Client: The target is a bacterial CinA C-terminal domain-containing protein: MVKSGTLDVPPELLDRYGAVSEEVVSAMAEGVQRQFAVAAALAITGIAGPGGGTPEKPVGTVWLAARFGAETRALKRMFPGDRGEIRARSAQAALDLLRRLLANVP

The starting nanobody, numbered sequentially along the chain, is: QVQLQESGGGLVQPGGSLRLSCAASGTLSIIGKVGWYRQAPGKERELVASIRNESILFYAESVEGRFTISRDNVKNTLYLQMNSLKPEDTAMYYCRDGETDSWGQGTQVTVSS

The predicted pose of the binder on its target:
Amino acid sequence: MVKSGTLDVPPELLDRYGAVSEEVVSAMAEGVQRQFAVAAALAITGIAGPGGGTPEKPVGTVWLAARFGAETRALKRMFPGDRGEIRARSAQAALDLLRRLLANVP
Amino acid sequence: QVQLQESGGGLVQPGGSLRLSCAASGTLSIIGKVGWYRQAPGKERELVASIRNESILFYAESVEGRFTISRDNVKNTLYLQMNSLKPEDTAMYYCRDGETDSWGQGTQVTVSS
């Protein structure tokens, strides 16, 4: 699995929680920071559509994580719109989360 | 099994602040998820904020930017700083150590003008 091999996401997290989850998105952000030796990292996993949703995780379900130093923050969002809008809103939300983490504000 | 006791709830005006404390009888899990849940009347219990591995923080969308979770490992205490409180934050708040599946008895927070 790409997420497991490239970003060191443990396969058991994917199996237990699914790819669209706090556990996986946090592991992705941590893996990016470690693999690329950077101070700050972002990760996004979600269902942009048009397919791939379920009743429990419908299209628009997105988990975001930002990591700076030793702290990771994770958020869940439900974004409306088509695939392009969901992707754009996800990117904006992830950048805002990182900005607030870097500025040490809520 | 760790015993958990919440305190710090009460009646507060909209826009006000409260700080909840959860005192543990032993060591709160370091690796596992420890956090705050709430249950409003007629609703299911929901996760509000949590810490895993001391460094992975989660906030529910409804409280993100207003609430801050923290812990003091010397006092074995978990905190929830609640700012800019809204009537929608009215609920019974519970502390949980997810590693031991331990829950506190809860502390009531009521936000009313």
């Amino acid at each position: 699995m790409v997420k497991s091999g490239t970003l060191d996401v443990p396969p058991e997290l994917l199996d237990r929680y699914g790819a669209v989850s706090e556990e996986v998105v946090s592991a992705m952000a941590e893996g990016v920071q470690r693999q690329f030796a950077v101070a700050a990292a972002l990760a996004i996993t979600g269902i942009a559509g048009p397919g791939g949703g379920t009743p429990e995780k419908p299209v628009g379900t997105v988990w975001l994580a930002a990591r700076f130093g030793a702290e990771t923050r994770a958020l869940k969002r439900m974004f409306p719109g088509d695939r392009g809008e969901i992707r754009a809103r996800s990117a904006q939300a992830a950048l805002d989360l990182l900005r607030r983490l870097l500025a040490n504000v809520p | 099994q760790v015993q958990l006791q919440e305190s710090g709830g009460g009646l507060v005006q909209p826009g006000g602040s409260l700080r909840l404390s959860c005192a543990a009888s032993g060591t709160l899990s370091i690796i596992g998820k420890v956090g705050w849940y709430r249950q409003a009347p007629g609703k299911e219990r929901e996760l509000v904020a949590s810490i895993r591995n001391e460094s992975i923080l989660f906030y529910a969308e409804s409280v993100e930017g207003r609430f801050t979770i923290s812990r003091d490992n010397v006092k074995n205490t978990l905190y929830l700083q609640m700012n800019s409180l809204k009537p929608e934050d009215t609920a019974m708040y519970y502390c949980r150590d997810g590693e031991t599946d331990s829950w506190g008895q809860g502390t009531q927070v009521t936000v009313s003008s």

Consultant: All structures and outcomes here are model predictions, untested by experiment.

Client: The first step makes two changes in the binder, K33R and F58V. What happens?

Consultant: Lys33, in CDR1, has no stable target contact, while Phe58, in CDR2, rests against the target's Trp63. The predicted effect is positive, and this becomes the working design. Arg33 forms salt bridges with the target's Glu22 and Glu23, and Val58 touches both Trp63 and Glu22. The binder's Ile56 also gains contact with Ser26, and its Tyr59 a backbone hydrogen bond with Ala74. Arginine's broad charged group plausibly suits the adjacent acids, though either change could be responsible.

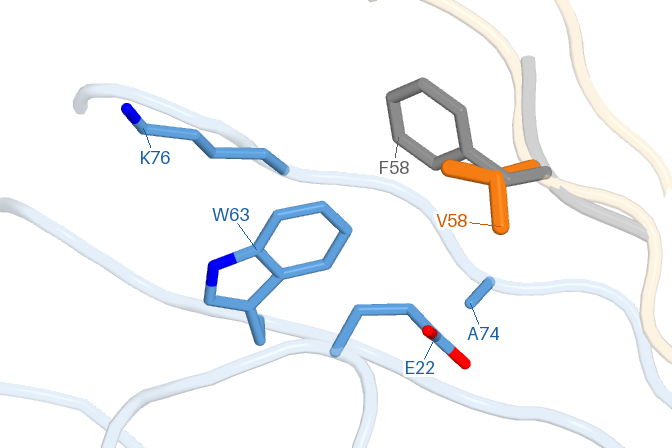
F58V near the target's Glu22, Trp63, Ala74 and Lys76, with the old side chain gray, the new one orange and target residues blue. These views use one predicted model apiece and draw its polar contacts as dashes; the text goes by what most predictions agree on, which may be fewer bonds.

Client: What about V58N with Y59R?

Consultant: These replace the valine against Glu22 and Trp63 and the tyrosine whose backbone pairs with Ala74. The variant scores far below the working design, with no reliable binding pose. A polar asparagine may sit poorly against tryptophan, but the two changes can't be separated.

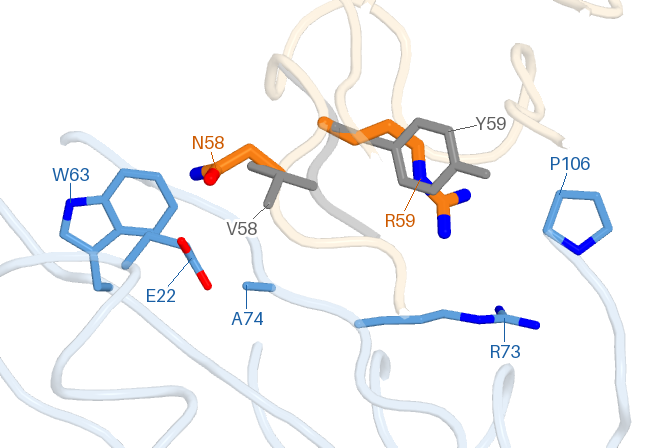
V58N and Y59R laid onto the earlier pose, near the target's Glu22, Trp63, Arg73 and Ala74.

Client: And R33L, R52K and Y59W together?

Consultant: Arg33 pairs with both target glutamates, Arg52 in CDR2 pairs with Glu22, and Tyr59 bonds to Ala74. The predicted effect is strongly negative, and the model cannot place the binder confidently. Leucine removes a positive charge facing the acids, a likely cost, although the lysine or bulky tryptophan could also contribute.

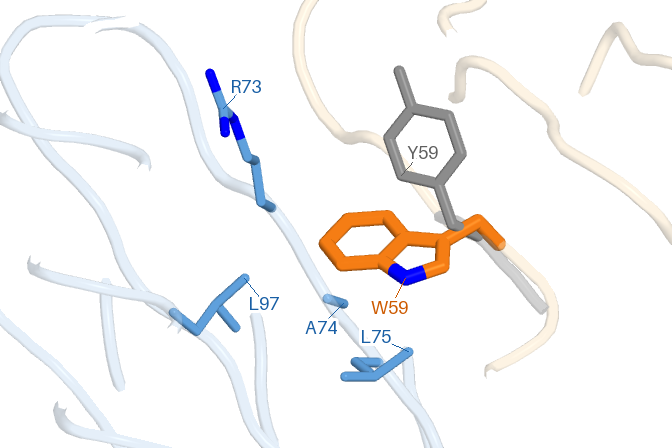
Y59W laid onto the earlier pose, near the target's Arg73, Ala74 and Leu75.

Client: How does I56M fare alone?

Consultant: The binder's Ile56 lies against Ser26 in a target helix and Thr72 in a strand. With methionine, the design scores far below the working one and has no dependable pose. Both residues are hydrophobic, so shape probably matters: isoleucine is compact and branched near the backbone, whereas methionine is long and flexible.

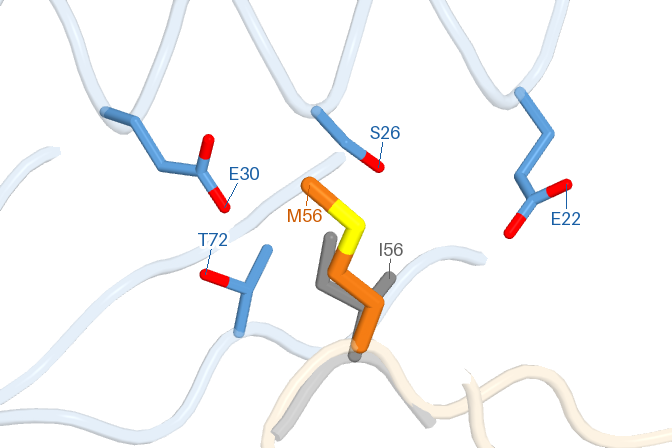
I56M near the target's Glu22, Ser26, Glu30 and Thr72.

Client: What does L57F do?

Consultant: Leu57 leans on the target's Glu71, and its backbone hydrogen-bonds with those of Thr72 and Ala74, as in a beta sheet. Here the predicted effect is positive, so Phe57 joins the working design. Its partners are the same as leucine's. The ring may cover the carbon portion of Glu71 better, but the contacts alone don't explain the gain.

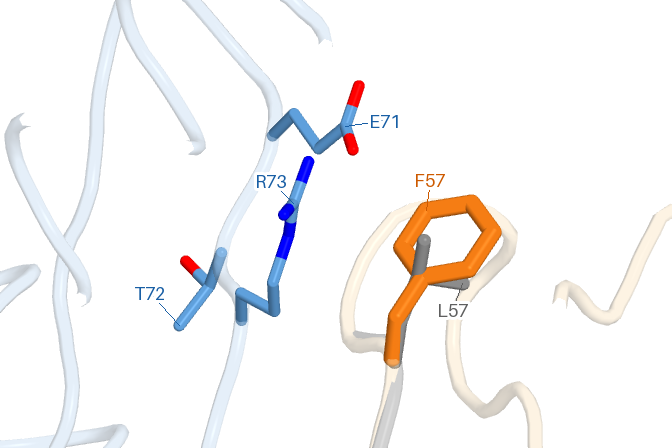
L57F beside the target's Glu71, Thr72 and Arg73.

Client: Suppose we make S55E and Y59F.

Consultant: The binder's Ser55 and Tyr59 make backbone hydrogen bonds to the target strand, at Thr72 and Ala74 respectively. This pair scores far below the working design, and its placement is uncertain. Glutamate brings length and negative charge near the target's Glu71, which may be unfavorable, though losing the tyrosine hydroxyl isn't ruled out.

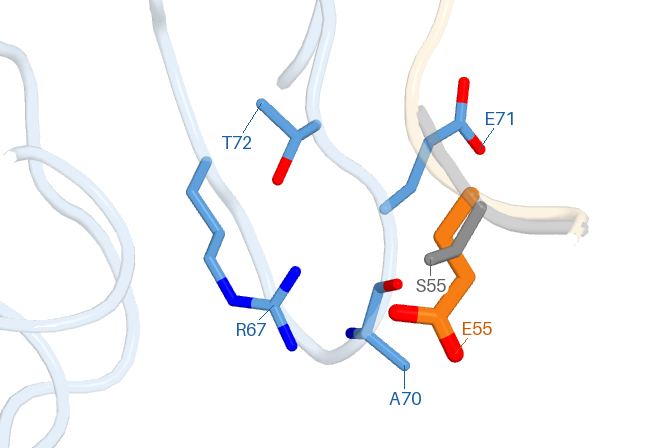
S55E laid onto the earlier pose, near the target's Arg67, Ala70, Glu71 and Thr72.

Client: What about R52Y by itself?

Consultant: It replaces the arginine that forms a salt bridge with the target's Glu22. The predicted effect is sharply negative, and no trustworthy pose emerges. Tyrosine can donate a hydrogen bond but has no positive charge, suggesting that this acidic patch needs a charged partner.

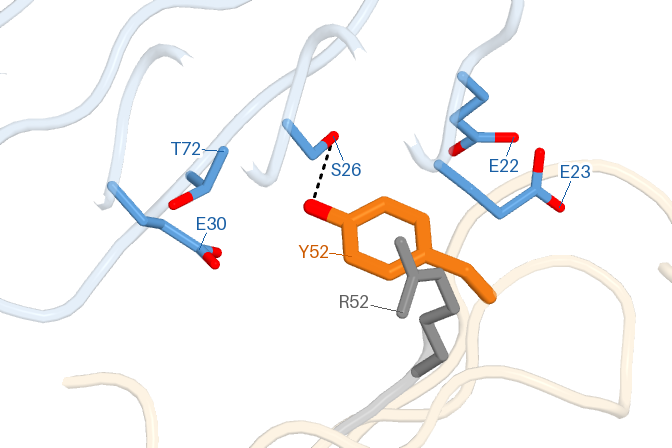
R52Y near the target's Glu22, Glu23 and Ser26.

Client: Next come I56V and F57L.

Consultant: Ile56 contacts the target's Ser26 and Thr72, while Phe57 covers Glu71 and pairs with the strand. The result scores below the working design. Leu57 keeps those contacts, but Val56 only grazes Glu22, Ser26, Glu30 and Thr72. A salt bridge appears between the binder's Glu64 and the target's Arg77. Valine probably underfills its site, but undoing the helpful L57F could also explain the drop.

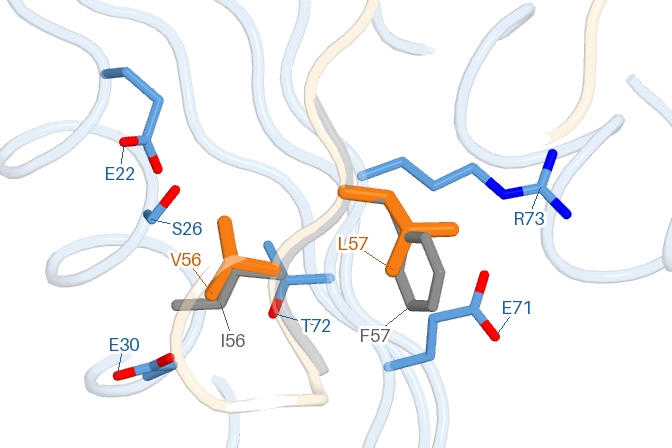
I56V and F57L near the target's Ser26, Glu30, Glu71 and Thr72.

Client: And R52H?

Consultant: Again the residue replaced is the arginine paired with the target's Glu22. Histidine scores far below it, leaving no convincing pose. It is shorter and mostly neutral at physiological pH, so, like tyrosine, it probably cannot maintain the salt bridge.

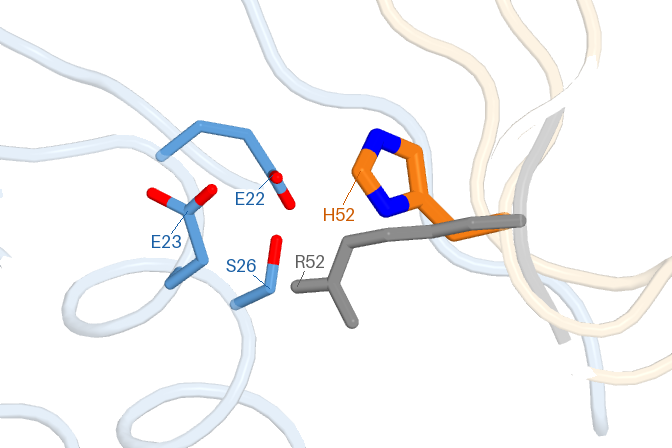
R52H laid onto the earlier pose, near the target's Glu22, Glu23 and Ser26.

Client: How do S55H and V58N do together?

Consultant: Ser55 bonds through its backbone to the target's Thr72, and Val58 nestles against Glu22 and Trp63. The predicted effect is strongly negative, with the binding position unresolved. Asn58 has now appeared in two poor variants, consistent with a preference for nonpolar contact there, but histidine might also crowd position 55.

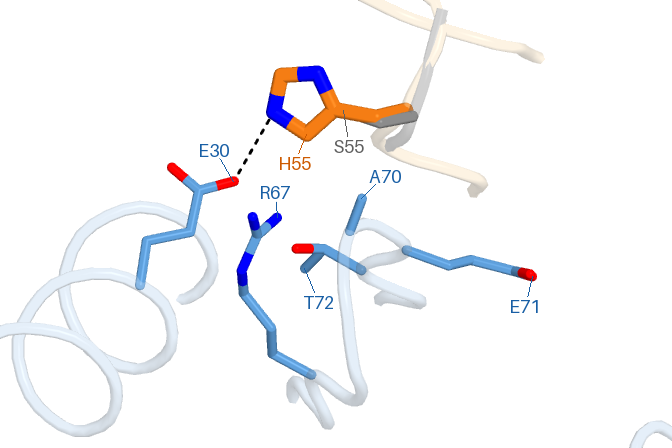
S55H near the target's Arg67, Ala70, Glu71 and Thr72.

Client: What follows from R33N, F57Y and Y59F?

Consultant: Arg33 bridges the target's Glu22 and Glu23, Phe57 lies on Glu71, and the backbones of Phe57 and Tyr59 pair with the strand. The variant falls far below the working design and yields no credible pose. Losing the charge at 33 is a plausible cause, though the hydroxyl added at 57 or removed at 59 may matter.

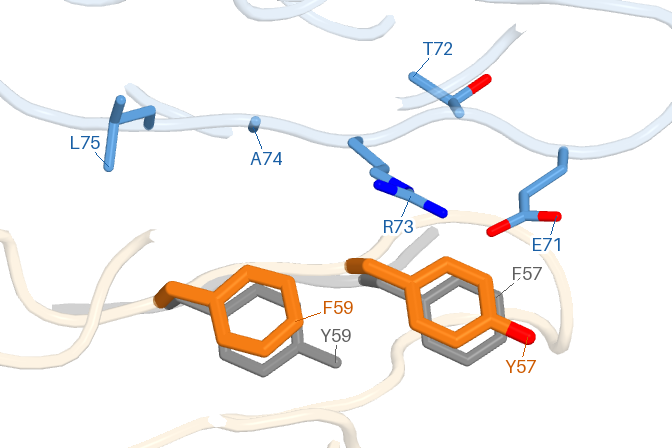
F57Y and Y59F along the target's strand from Glu71 to Leu75.

Client: Take I30T with I56T.

Consultant: Ile30, in CDR1, has no lasting target contact, whereas Ile56 touches Ser26 and Thr72. The predicted effect is negative. Thr30 still has no steady partner, and Thr56 keeps Thr72 but loses Ser26. The binder's Glu61 gains a hydrogen bond to the Met78 backbone, and its Glu64 a salt bridge with Arg77, without rescuing the design. Threonine is smaller and more polar than isoleucine, so position 56 is the likelier cause.

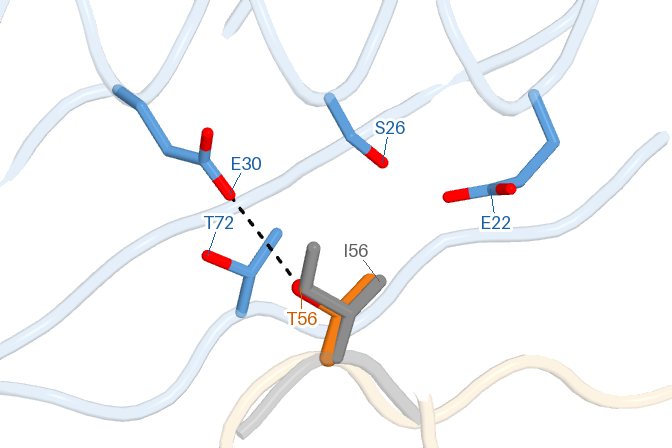
I56T near the target's Glu22, Ser26, Glu30 and Thr72.

Client: What about R33I and I56G?

Consultant: These replace the arginine facing the target's two glutamates and the isoleucine against Ser26 and Thr72. The design scores far below the working one, and the model settles on no firm pose. Removing a charge at 33 and the entire side chain at 56 could each be enough.

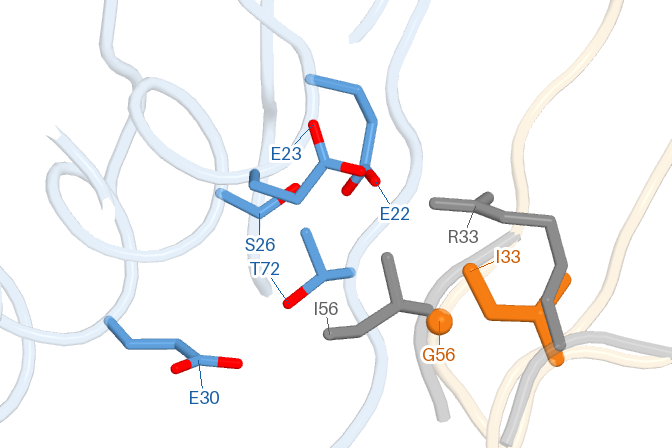
R33I and I56G laid onto the earlier pose, near the target's Glu22, Glu23, Ser26 and Thr72.

Client: And S55N, Y59S and G98D?

Consultant: Ser55 and Tyr59 make backbone bonds with the target's Thr72 and Ala74, while Gly98, in CDR3, has no stable contact. The predicted effect is strongly positive, and all three enter the working design. Asn55 keeps the Thr72 bond and adds a hydrogen bond to the Ala70 backbone. Ser59 only brushes Ala74 and Leu75, and Asp98 has no steady partner. Elsewhere on the binder, Arg52 now touches Glu23, Val58 touches Ala74, and Glu64 forms a salt bridge with Arg77. A short polar side chain may suit the loop at Ala70, and a smaller residue at 59 may let its neighbors settle, but no single change can take the credit.

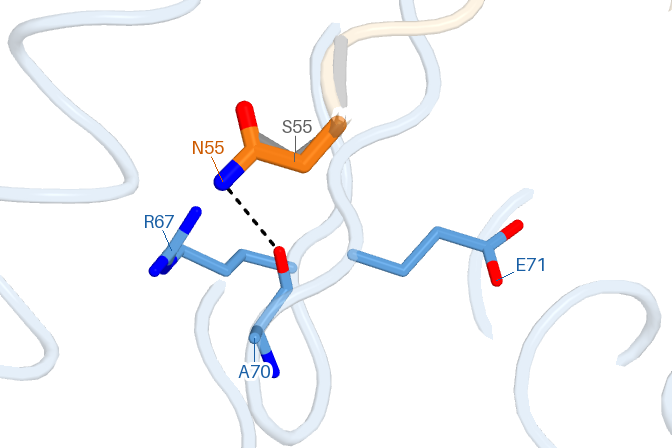
S55N near the target's Arg67, Ala70 and Glu71.

Client: How about N55R with F57Q?

Consultant: Asn55 bonds to the target's Ala70 and Thr72, and Phe57 rests on Glu71 while pairing with the strand. This variant scores far below the working design and lacks a reliable pose. Arginine may be too large here and would sit near the target's Arg67, while glutamine gives up the nonpolar ring. Either could be at fault.

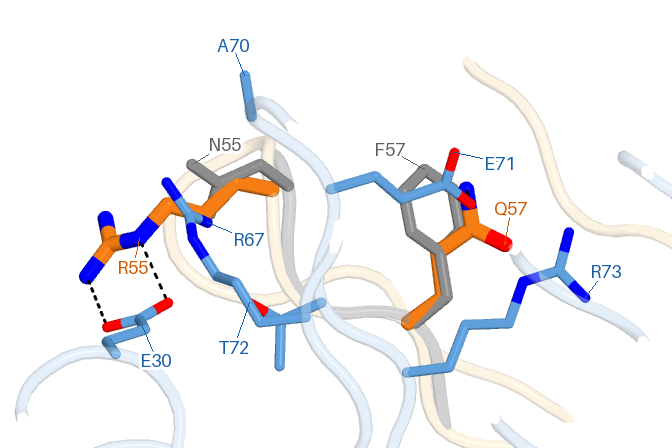
N55R and F57Q near the target's Arg67, Ala70, Glu71 and Thr72.

Client: What do I30S and I31T do?

Consultant: Neither of these CDR1 isoleucines touches the target consistently. The pair scores above the working design and is kept. Ser30 and Thr31 make no steady contact either, so the interface doesn't explain the gain. Polar residues might simply suit this loop better.

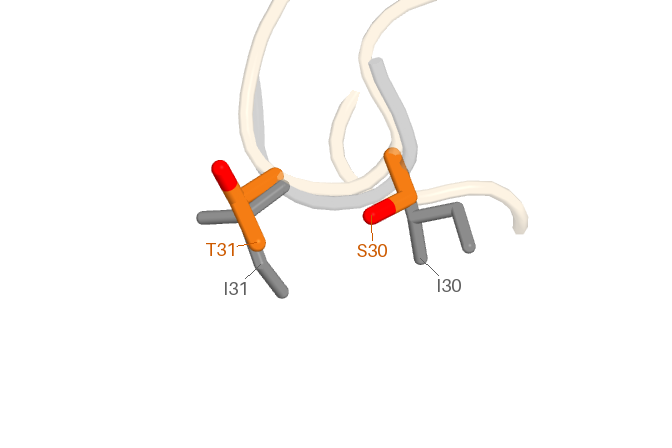
I30S and I31T, with no target residue close enough to be drawn.

Client: Which design is best overall?

Consultant: That one, which combines I30S, I31T, K33R, S55N, L57F, F58V, Y59S and G98D. It scores far above the start, and its predicted interface is confident. Its sequence is: QVQLQESGGGLVQPGGSLRLSCAASGTLSSTGRVGWYRQAPGKERELVASIRNENIFVSAESVEGRFTISRDNVKNTLYLQMNSLKPEDTAMYYCRDDETDSWGQGTQVTVSS

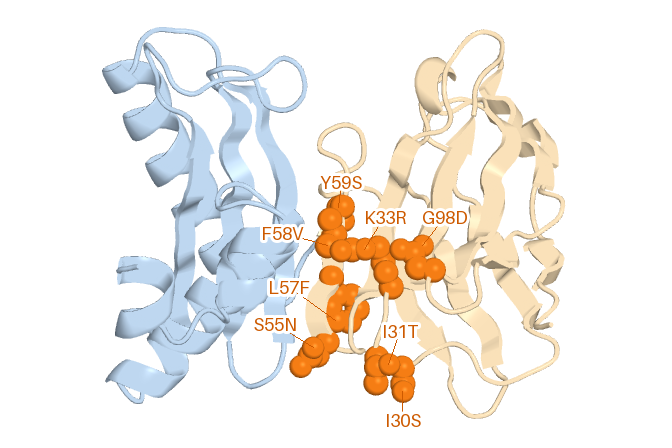
The whole final complex, with the target pale blue, the binder pale orange and side chains that differ from the start as orange spheres.

Client: So what does this target want from a binder?

Consultant: The predictions favor a CDR2 that pairs backbone to backbone with the target strand at Thr72 and Ala74, together with arginines at binder positions 33 and 52 facing Glu22 and Glu23. Along CDR2, they favor a short polar residue such as asparagine at 55 near Ala70, isoleucine at 56 against Ser26 and Thr72, phenylalanine at 57 over Glu71, and a compact nonpolar residue such as valine at 58 against Trp63. In the framework, Glu61 pairs with the target's Arg77, and Glu64 with Arg77 and Arg100, despite the like-charged Asp96 nearby. Neither framework position was varied. Small polar residues are accepted at 30, 31 and 59.

The clearest things to avoid, judging by single changes, are tyrosine or histidine at 52 and methionine at 56. Combined changes also argue, less directly, against an uncharged residue at 33, a large one at 55, a smaller one at 56 and asparagine at 58.